# Minibinder variants against a Deinococci metallopeptidase family protein

The target is a metallopeptidase family protein from Deinococci.

Target sequence: MTYEAFVDLVTRLWDEIPEEFKVELQGVHVLPQLKEDPSGLPGVVRLGEYTDPGPPSVFAGHVHLGRHIALYYGSFAEIARHDPGFDWEAETWETLLHELRHHVESLAWRDDLIQEDVRRLEALKRRR

Starting binder sequence: MSPEARRRLRASADRTARARHPRYGDLYYSEWRYPDGRLANTIFERYDLDDNLVLAREFELPPA

Here is the predicted structure of the unmutated complex.
Amino acid sequence: MTYEAFVDLVTRLWDEIPEEFKVELQGVHVLPQLKEDPSGLPGVVRLGEYTDPGPPSVFAGHVHLGRHIALYYGSFAEIARHDPGFDWEAETWETLLHELRHHVESLAWRDDLIQEDVRRLEALKRRR
Amino acid sequence: MSPEARRRLRASADRTARARHPRYGDLYYSEWRYPDGRLANTIFERYDLDDNLVLAREFELPPA
Repeated sequence: MTYEAFVDLVTRLWDEIPEEFKVELQGVHVLPQLKEDPSGLPGVVRLGEYTDPGPPSVFAGHVHLGRHIALYYGSFAEIARHDPGFDWEAETWETLLHELRHHVESLAWRDDLIQEDVRRLEALKRRR
Repeated sequence: MSPEARRRLRASADRTARARHPRYGDLYYSEWRYPDGRLANTIFERYDLDDNLVLAREFELPPA
């Protein structure tokens, strides 16, 4: 599969996902490169990545894309080169949904911090 | 499907994530996997701020 065909595939699959689950998500970036796994293990590649950079900071002085998903075409192509049975659509779905699950968990983590503060306040009010 | 049956369905999932959004209400993501670990099914659900189900979208992936 060419890079351009992969971009079209990702666009089609992403459009099937309900917009509510894309809340606070900048989007999906389809990158042409291969991404090696951070472990540095030979032959281990990363297909996708979810990034939650946190709130913007003037003191950080860097550009943020906000919360976003990246898919690495070069990583998909490397696996497909070694696996004649590689199912591009199924693997792209699994990667997108895996990263989207991280997004929902990231939103839930923010809510958990809020609920923890509420529980702590209620416990102080009850005092034993 | 009743609210209780939906809760039981989500409880059967291999992975579930829930987020409470101040505008959209409850967002649920649930997934089921084949015994070999491949993704088999996902369900997206949204409940509004009055706890009414307003979205349920399912995606099924065939076995290898």

All structures and outcomes here are computed, with each mutation's effect inferred from a predicted interface rather than measured.

1. F44→K scores far below the starting design. The binder's F44, on strand 3, sits against the target's I17, P18, F21, L97 and L100, and with lysine there the binder cannot be placed on the target with confidence. The likely reason is that a charged amine is costly to bury in a hydrophobic patch, and a thin, flexible chain fills it less well than a ring. The starting design remains the current lead.

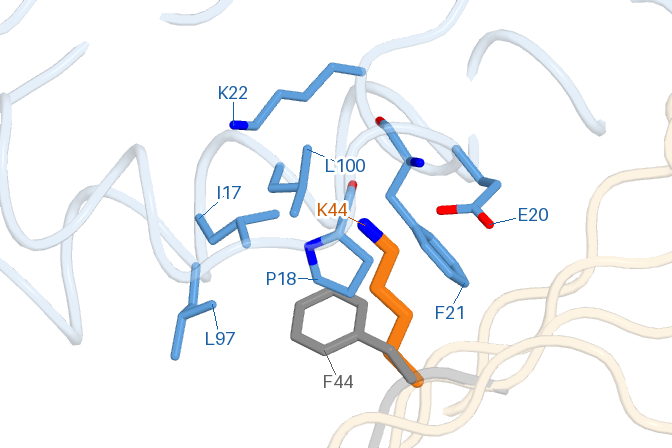
F44→K laid onto the starting pose, with the old side chain gray, the new one orange and target residues blue, including I17, P18, F21, L97 and L100. Here and below, any dashes link polar atoms that lie close in one sampled model; the discussion ignores those that don't recur across predictions.

2. With A19→F, predicted binding is weaker than for the current lead. The binder's A19, on strand 1, touches target L107 and A108, whereas the larger phenylalanine touches only L107. The hydrogen bond from binder H21 to target E24 also goes. The ring may disturb this end of the interface without offering a new interaction in return, and the mutation is dropped.

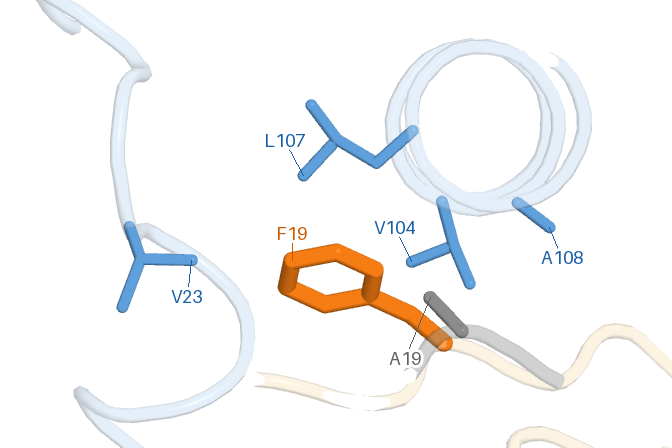
A19→F beside target V23, V104, L107 and A108.

3. A17→M/F59→Y scores far below the current lead and is discarded. Binder A17, on strand 1, rests on target V104, and binder F59, on strand 4, lies against target E16 and W93. The variant has no reliable placement from which to read new contacts. Methionine may be too long for the space over V104, or the added hydroxyl may fit poorly near W93, but this round cannot separate the two.

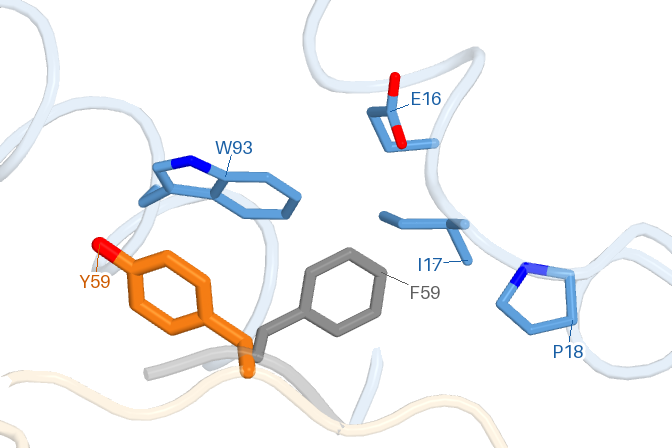
F59→Y overlaid on the earlier pose, with target E16, I17, P18 and W93.

4. F44→P makes predicted binding much weaker, so the current lead stands. The model finds no convincing complex once the binder's ring is taken from the patch around target F21, L97 and L100. Proline covers much less surface, and it lacks the backbone NH that a strand uses to pair with its neighbour. Since lysine also fares badly here, losing the large hydrophobic side chain is a plausible shared cause, with strand distortion a possible extra cost.

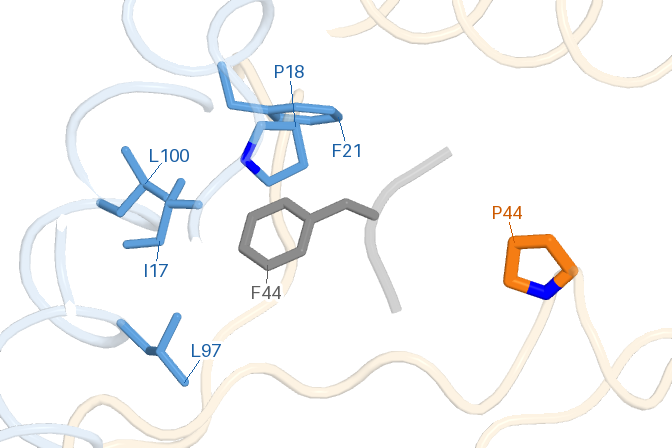
F44→P set on the earlier pose among target I17, P18, F21, L97 and L100.

5. L27→R/Y29→F/E31→Q/L55→F scores below the current lead. On the binder's strand 2, R27 keeps the contact with target F21 and adds a hydrogen bond to the backbone of target E20. Binder F29 reaches target F21, L97 and L100 as well as R101, and Q31 meets target L97 where the glutamate only grazed R101. On strand 4, F55 touches target E20 in addition to P18. Elsewhere, binder R15 leaves target R101 and binder A19 leaves target L107. With so much contact gained, the interface does not readily explain the drop, and none of these mutations is kept.

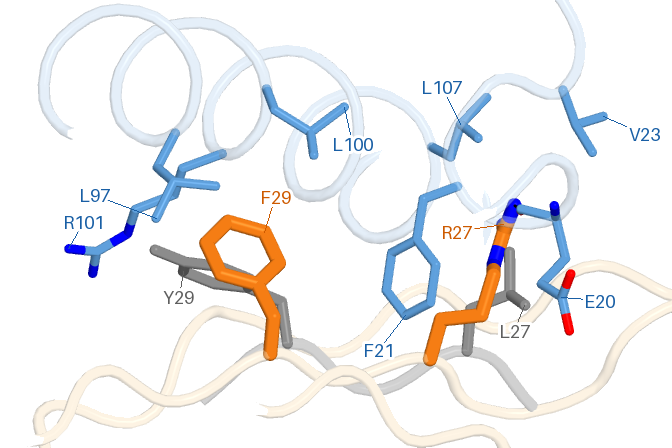
Y29→F and L27→R with target residues including E20, F21, L97, L100 and R101.

6. Predicted binding is weaker with Y29→K, which is set aside. The binder's Y29 lies against target R101, while the lysine turns to target L97 and the whole binder shifts. Binder T16 and T42 gain hydrogen bonds to target R101 and W93 respectively, but binder R15 loses R101 and binder H21 loses target V23. A positive charge probably suits this spot poorly, since it lies between an arginine and a hydrophobic patch.

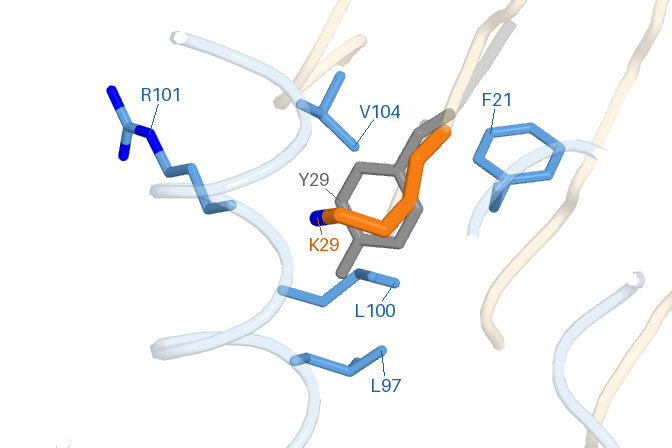
Y29→K near target F21, L97, L100, R101 and V104.

7. L27→F scores about level with the current lead. The binder's leucine touches target F21, whereas the phenylalanine reaches V23, V104 and L107. Binder A19 and F44 also pick up target V104, but the salt bridge between binder R46 and target E20 is lost, as is the contact of binder F59 with target E16. The position appears to tolerate a larger hydrophobic residue, with gains and losses roughly cancelling. L27 stays.

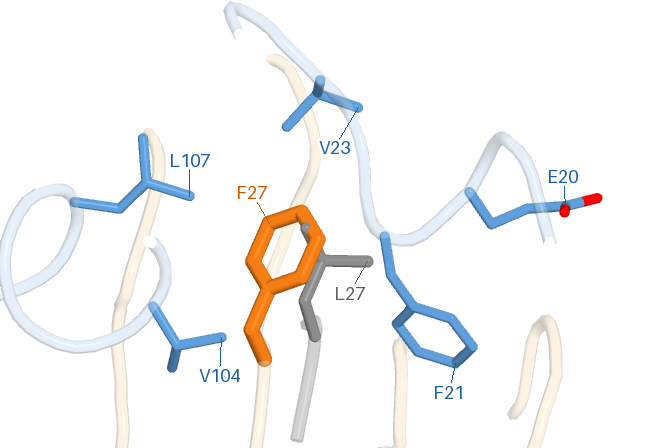
L27→F with target E20, F21, V23, V104 and L107.

8. For A17→E/L27→Y/E45→L/F59→E, predicted binding is far weaker, and the current lead is unchanged. Before mutation, binder A17 touches target V104, L27 touches target F21, E45 only brushes that same ring, and F59 lies against target E16 and W93. No dependable pose emerges afterwards. Both new glutamates replace nonpolar contacts, and E59 would face a like charge in target E16. These are reasonable suspects, though neither is tested alone.

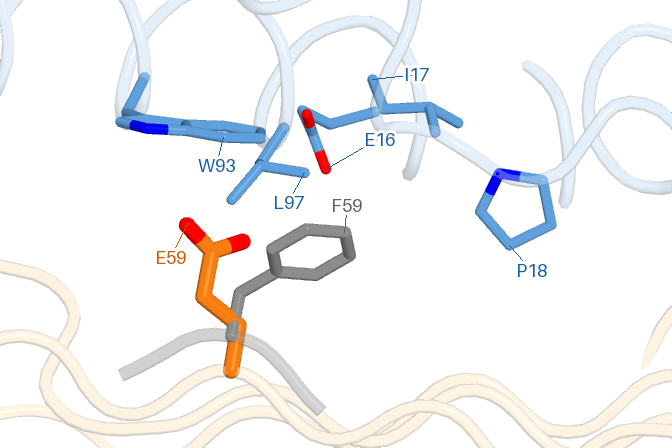
F59→E superimposed on the earlier pose, with target E16, I17, P18, W93 and L97.

9. A19→Y/Y24→L scores far above the current lead and takes its place. Binder Y19 keeps the contact with target L107, gives up A108 and forms a hydrogen bond to target R110. In the nearby loop, L24 touches target E20 and V23 just as the tyrosine did. Binder R38 gains a salt bridge to target E91, while binder H21 loses its hydrogen bond to target E24. The contrast with phenylalanine in round 2 suggests that the hydroxyl helps a ring fit this partly polar edge of the site. However, Y24→L arrives with it, so the gain belongs to the pair.

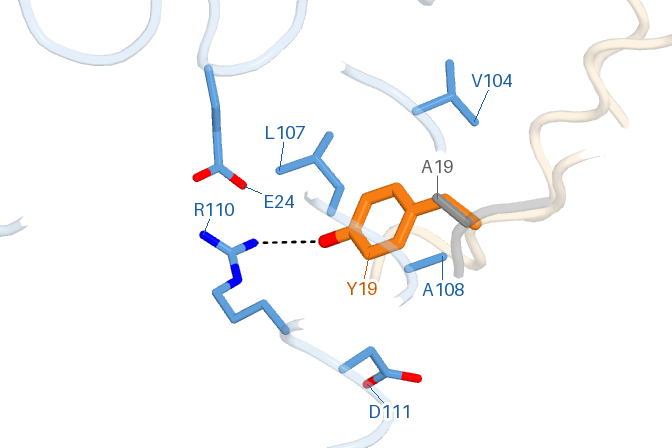
A19→Y alongside target residues including L107, A108, R110 and D111.

10. L27→N/R46→Y gives much weaker predicted binding than the current lead and is not kept. Binder L27 lies against target E20 and F21, and binder R46, on strand 3, forms a salt bridge with E20. The variant cannot be docked with confidence. Asparagine puts a polar amide beside an aromatic ring and tyrosine removes the charge that pairs with E20, so either or both could be responsible.

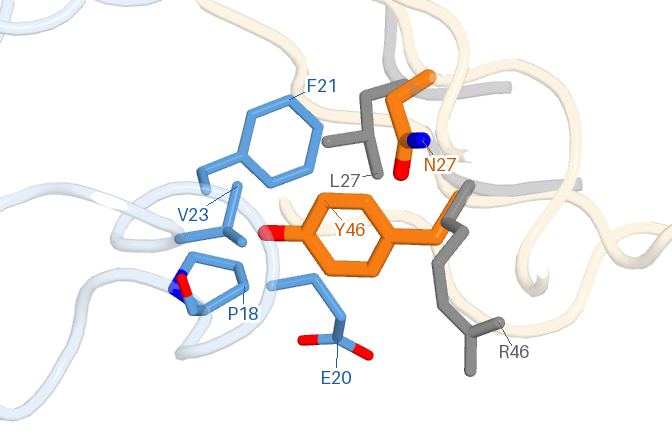
L27→N and R46→Y laid onto the earlier pose, with target P18, E20, F21 and V23.

11. E31→Y/L55→Y/R57→E/L61→R scores far below the current lead, which is retained. In that design, binder E31 and R57 form salt bridges with target R101 and E16 respectively. Binder L55 touches target P18 and F21, and binder L61 touches target W93 and E94. The variant's position on the target is uncertain. Removing both salt bridges and setting a glutamate opposite E16 is a likely cost, although replacing the leucines may matter too.

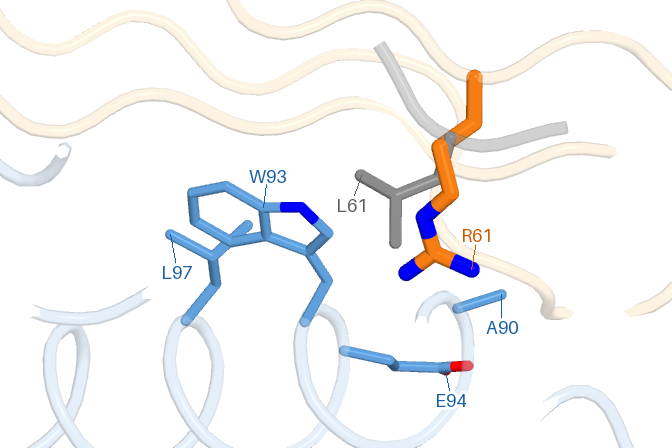
L61→R placed on the earlier pose near target A90, W93, E94 and L97.

12. With A17→K/Y29→L/F44→Y/R57→N, predicted binding is far weaker, and the set is dropped. The mutations alter the binder's contacts with target V104 (position 17), R101 (29), the patch around F21 (44) and E16 (57), and no trustworthy complex results. A hydroxyl in the hydrophobic patch, a long charged chain over V104 and a missing salt bridge could each hurt. The outcome says little about any one of these mutations.

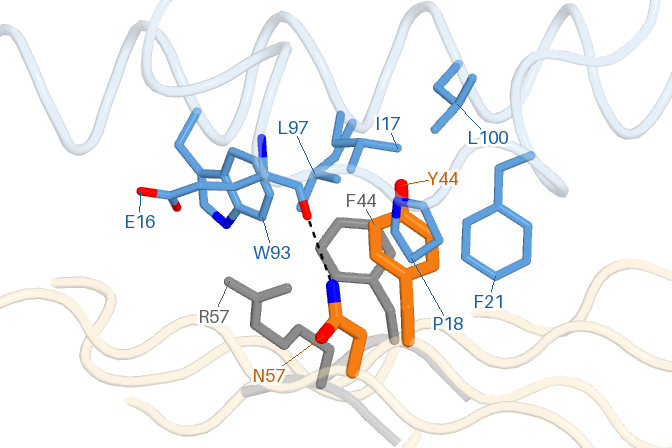
F44→Y and R57→N with target residues including E16, P18, F21, L97 and L100.

13. A64→R scores above the current lead and is carried forward. The alanine, the binder's last residue, has no lasting contact with the target. Arginine reaches target A90 and forms salt bridges with E91 and E94. As the only mutation in this round it can take the credit, probably because a long, positive side chain lets the tail engage an acidic stretch of the target.

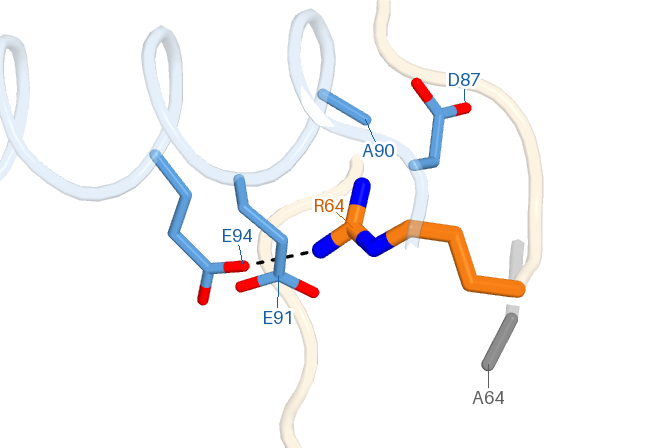
A64→R beside target D87, A90, E91 and E94.

14. Predicted binding is much weaker for A17→I/Y19→F/T42→L/R57→E, so the current lead holds. Beforehand, binder A17 and Y19 rest on target V104 and L107, and binder T42 grazes target L97. Binder R57 touches target P18 and holds E16 through both a salt bridge and a hydrogen bond to its backbone. The variant yields no reliable pose. As in round 11, reversing the charge at 57 would be expected to repel E16, but the other mutations may share the blame.

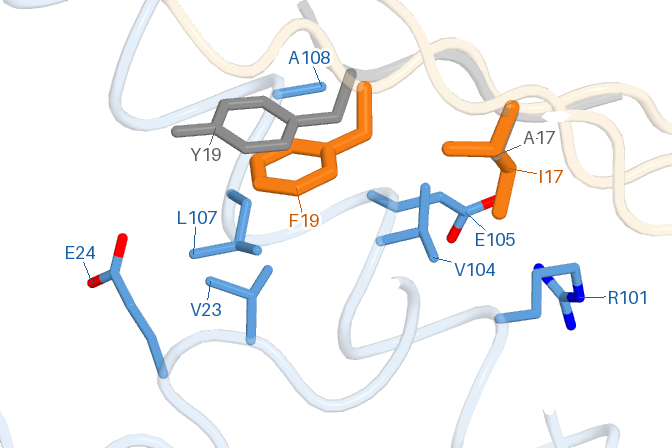
Y19→F and A17→I overlaid on the earlier pose, with target residues including R101, V104, L107 and A108.

15. R15→N/Y29→L/L55→S/L61→K gives stronger predicted binding and becomes the current lead. Binder R15, on strand 1, pairs with target E105 but also sits close to the like-charged R101, and N15 withdraws from both. Binder L29 keeps the tyrosine's contact with target R101 and adds F21 and L100. Binder S55 and K61 give up the leucines' packing and only skim the target, while binder P62 settles against target E89 and A90 and binder R38 loses its salt bridges. Less repulsion at 15 and a better hydrophobic fit at 29 may outweigh the losses, though neither effect is isolated.

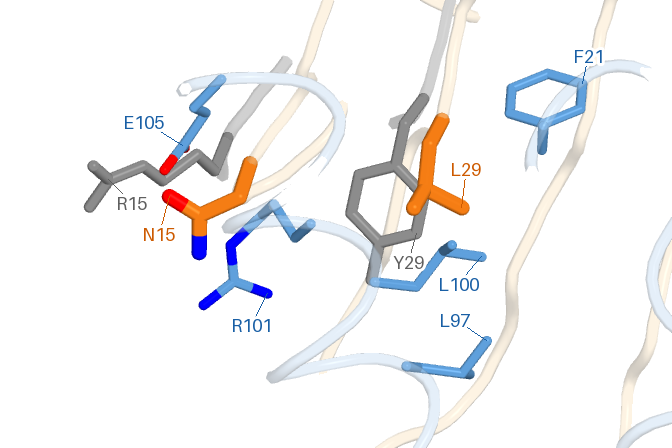
Y29→L and R15→N with target F21, L97, L100, R101 and E105.

16. A17→I/P63→A scores below the current lead and is not adopted. Binder I17 keeps the alanine's contacts with target R101 and V104 and adds E105, and binder Y19 gains a hydrogen bond to target D111. In the tail, however, P63 lies against target L13, E16 and W93, whereas A63 makes no stable contact, and the neighbouring P62 loses target E89 and A90. A loosened tail is a plausible cause, although the extra bulk at 17 may also count.

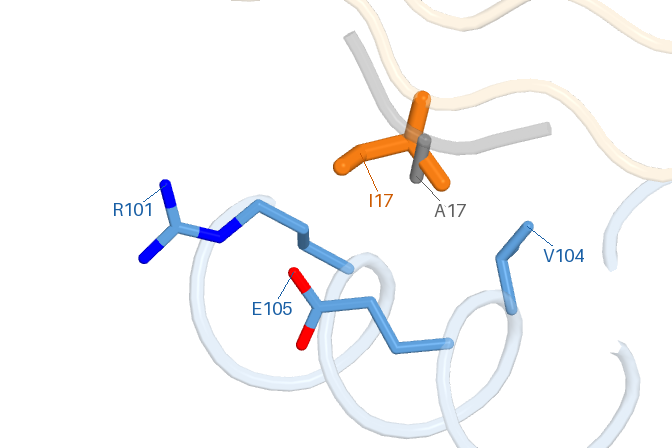
A17→I next to target R101, V104 and E105.

The best design overall is the one from round 15, which scores far above the start and has a confidently predicted interface. It carries R15→N/A19→Y/Y24→L/Y29→L/L55→S/L61→K/A64→R.

Final binder sequence: MSPEARRRLRASADNTARYRHPRLGDLYLSEWRYPDGRLANTIFERYDLDDNLVSAREFEKPPR

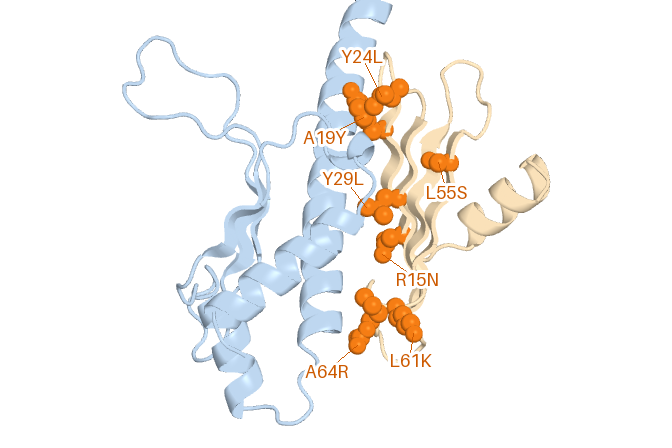
The whole final complex, with the target pale blue, the binder pale orange and the side chains that differ from the start shown as orange spheres.

Against this target, the predictions favor a sheet with a nonpolar centre. Binder F44 covers the target's I17, P18, F21, L97 and L100, flanked by leucine at 29 and a hydrophobic residue at 27, where leucine and phenylalanine score alike. At one end, they favor alanine at 17 over target V104, together with the pairing of Y19, on target L107, and L24, on target E20. Every larger residue tried at 17 belongs to a lower-scoring variant, though always alongside other mutations. At the other end, binder F59, P62 and P63 supply rings that gather around target W93.

Around this centre, the predictions favor arginines facing the target's glutamates, with binder R33 at E94, R46 at E20 and R57 at E16. Arginine at 64 also helps when introduced, although its salt bridges, like the hydrogen bond from binder Y19 to target R110, are not among the final model's steady contacts. The clearest things to avoid in the binder are lysine or proline at 44, lysine at 29 and phenylalanine on its own at 19. Combined mutations suggest, less firmly, avoiding acidic residues at 57 or 59 opposite target E16, and a positive charge at 15 beside target R101.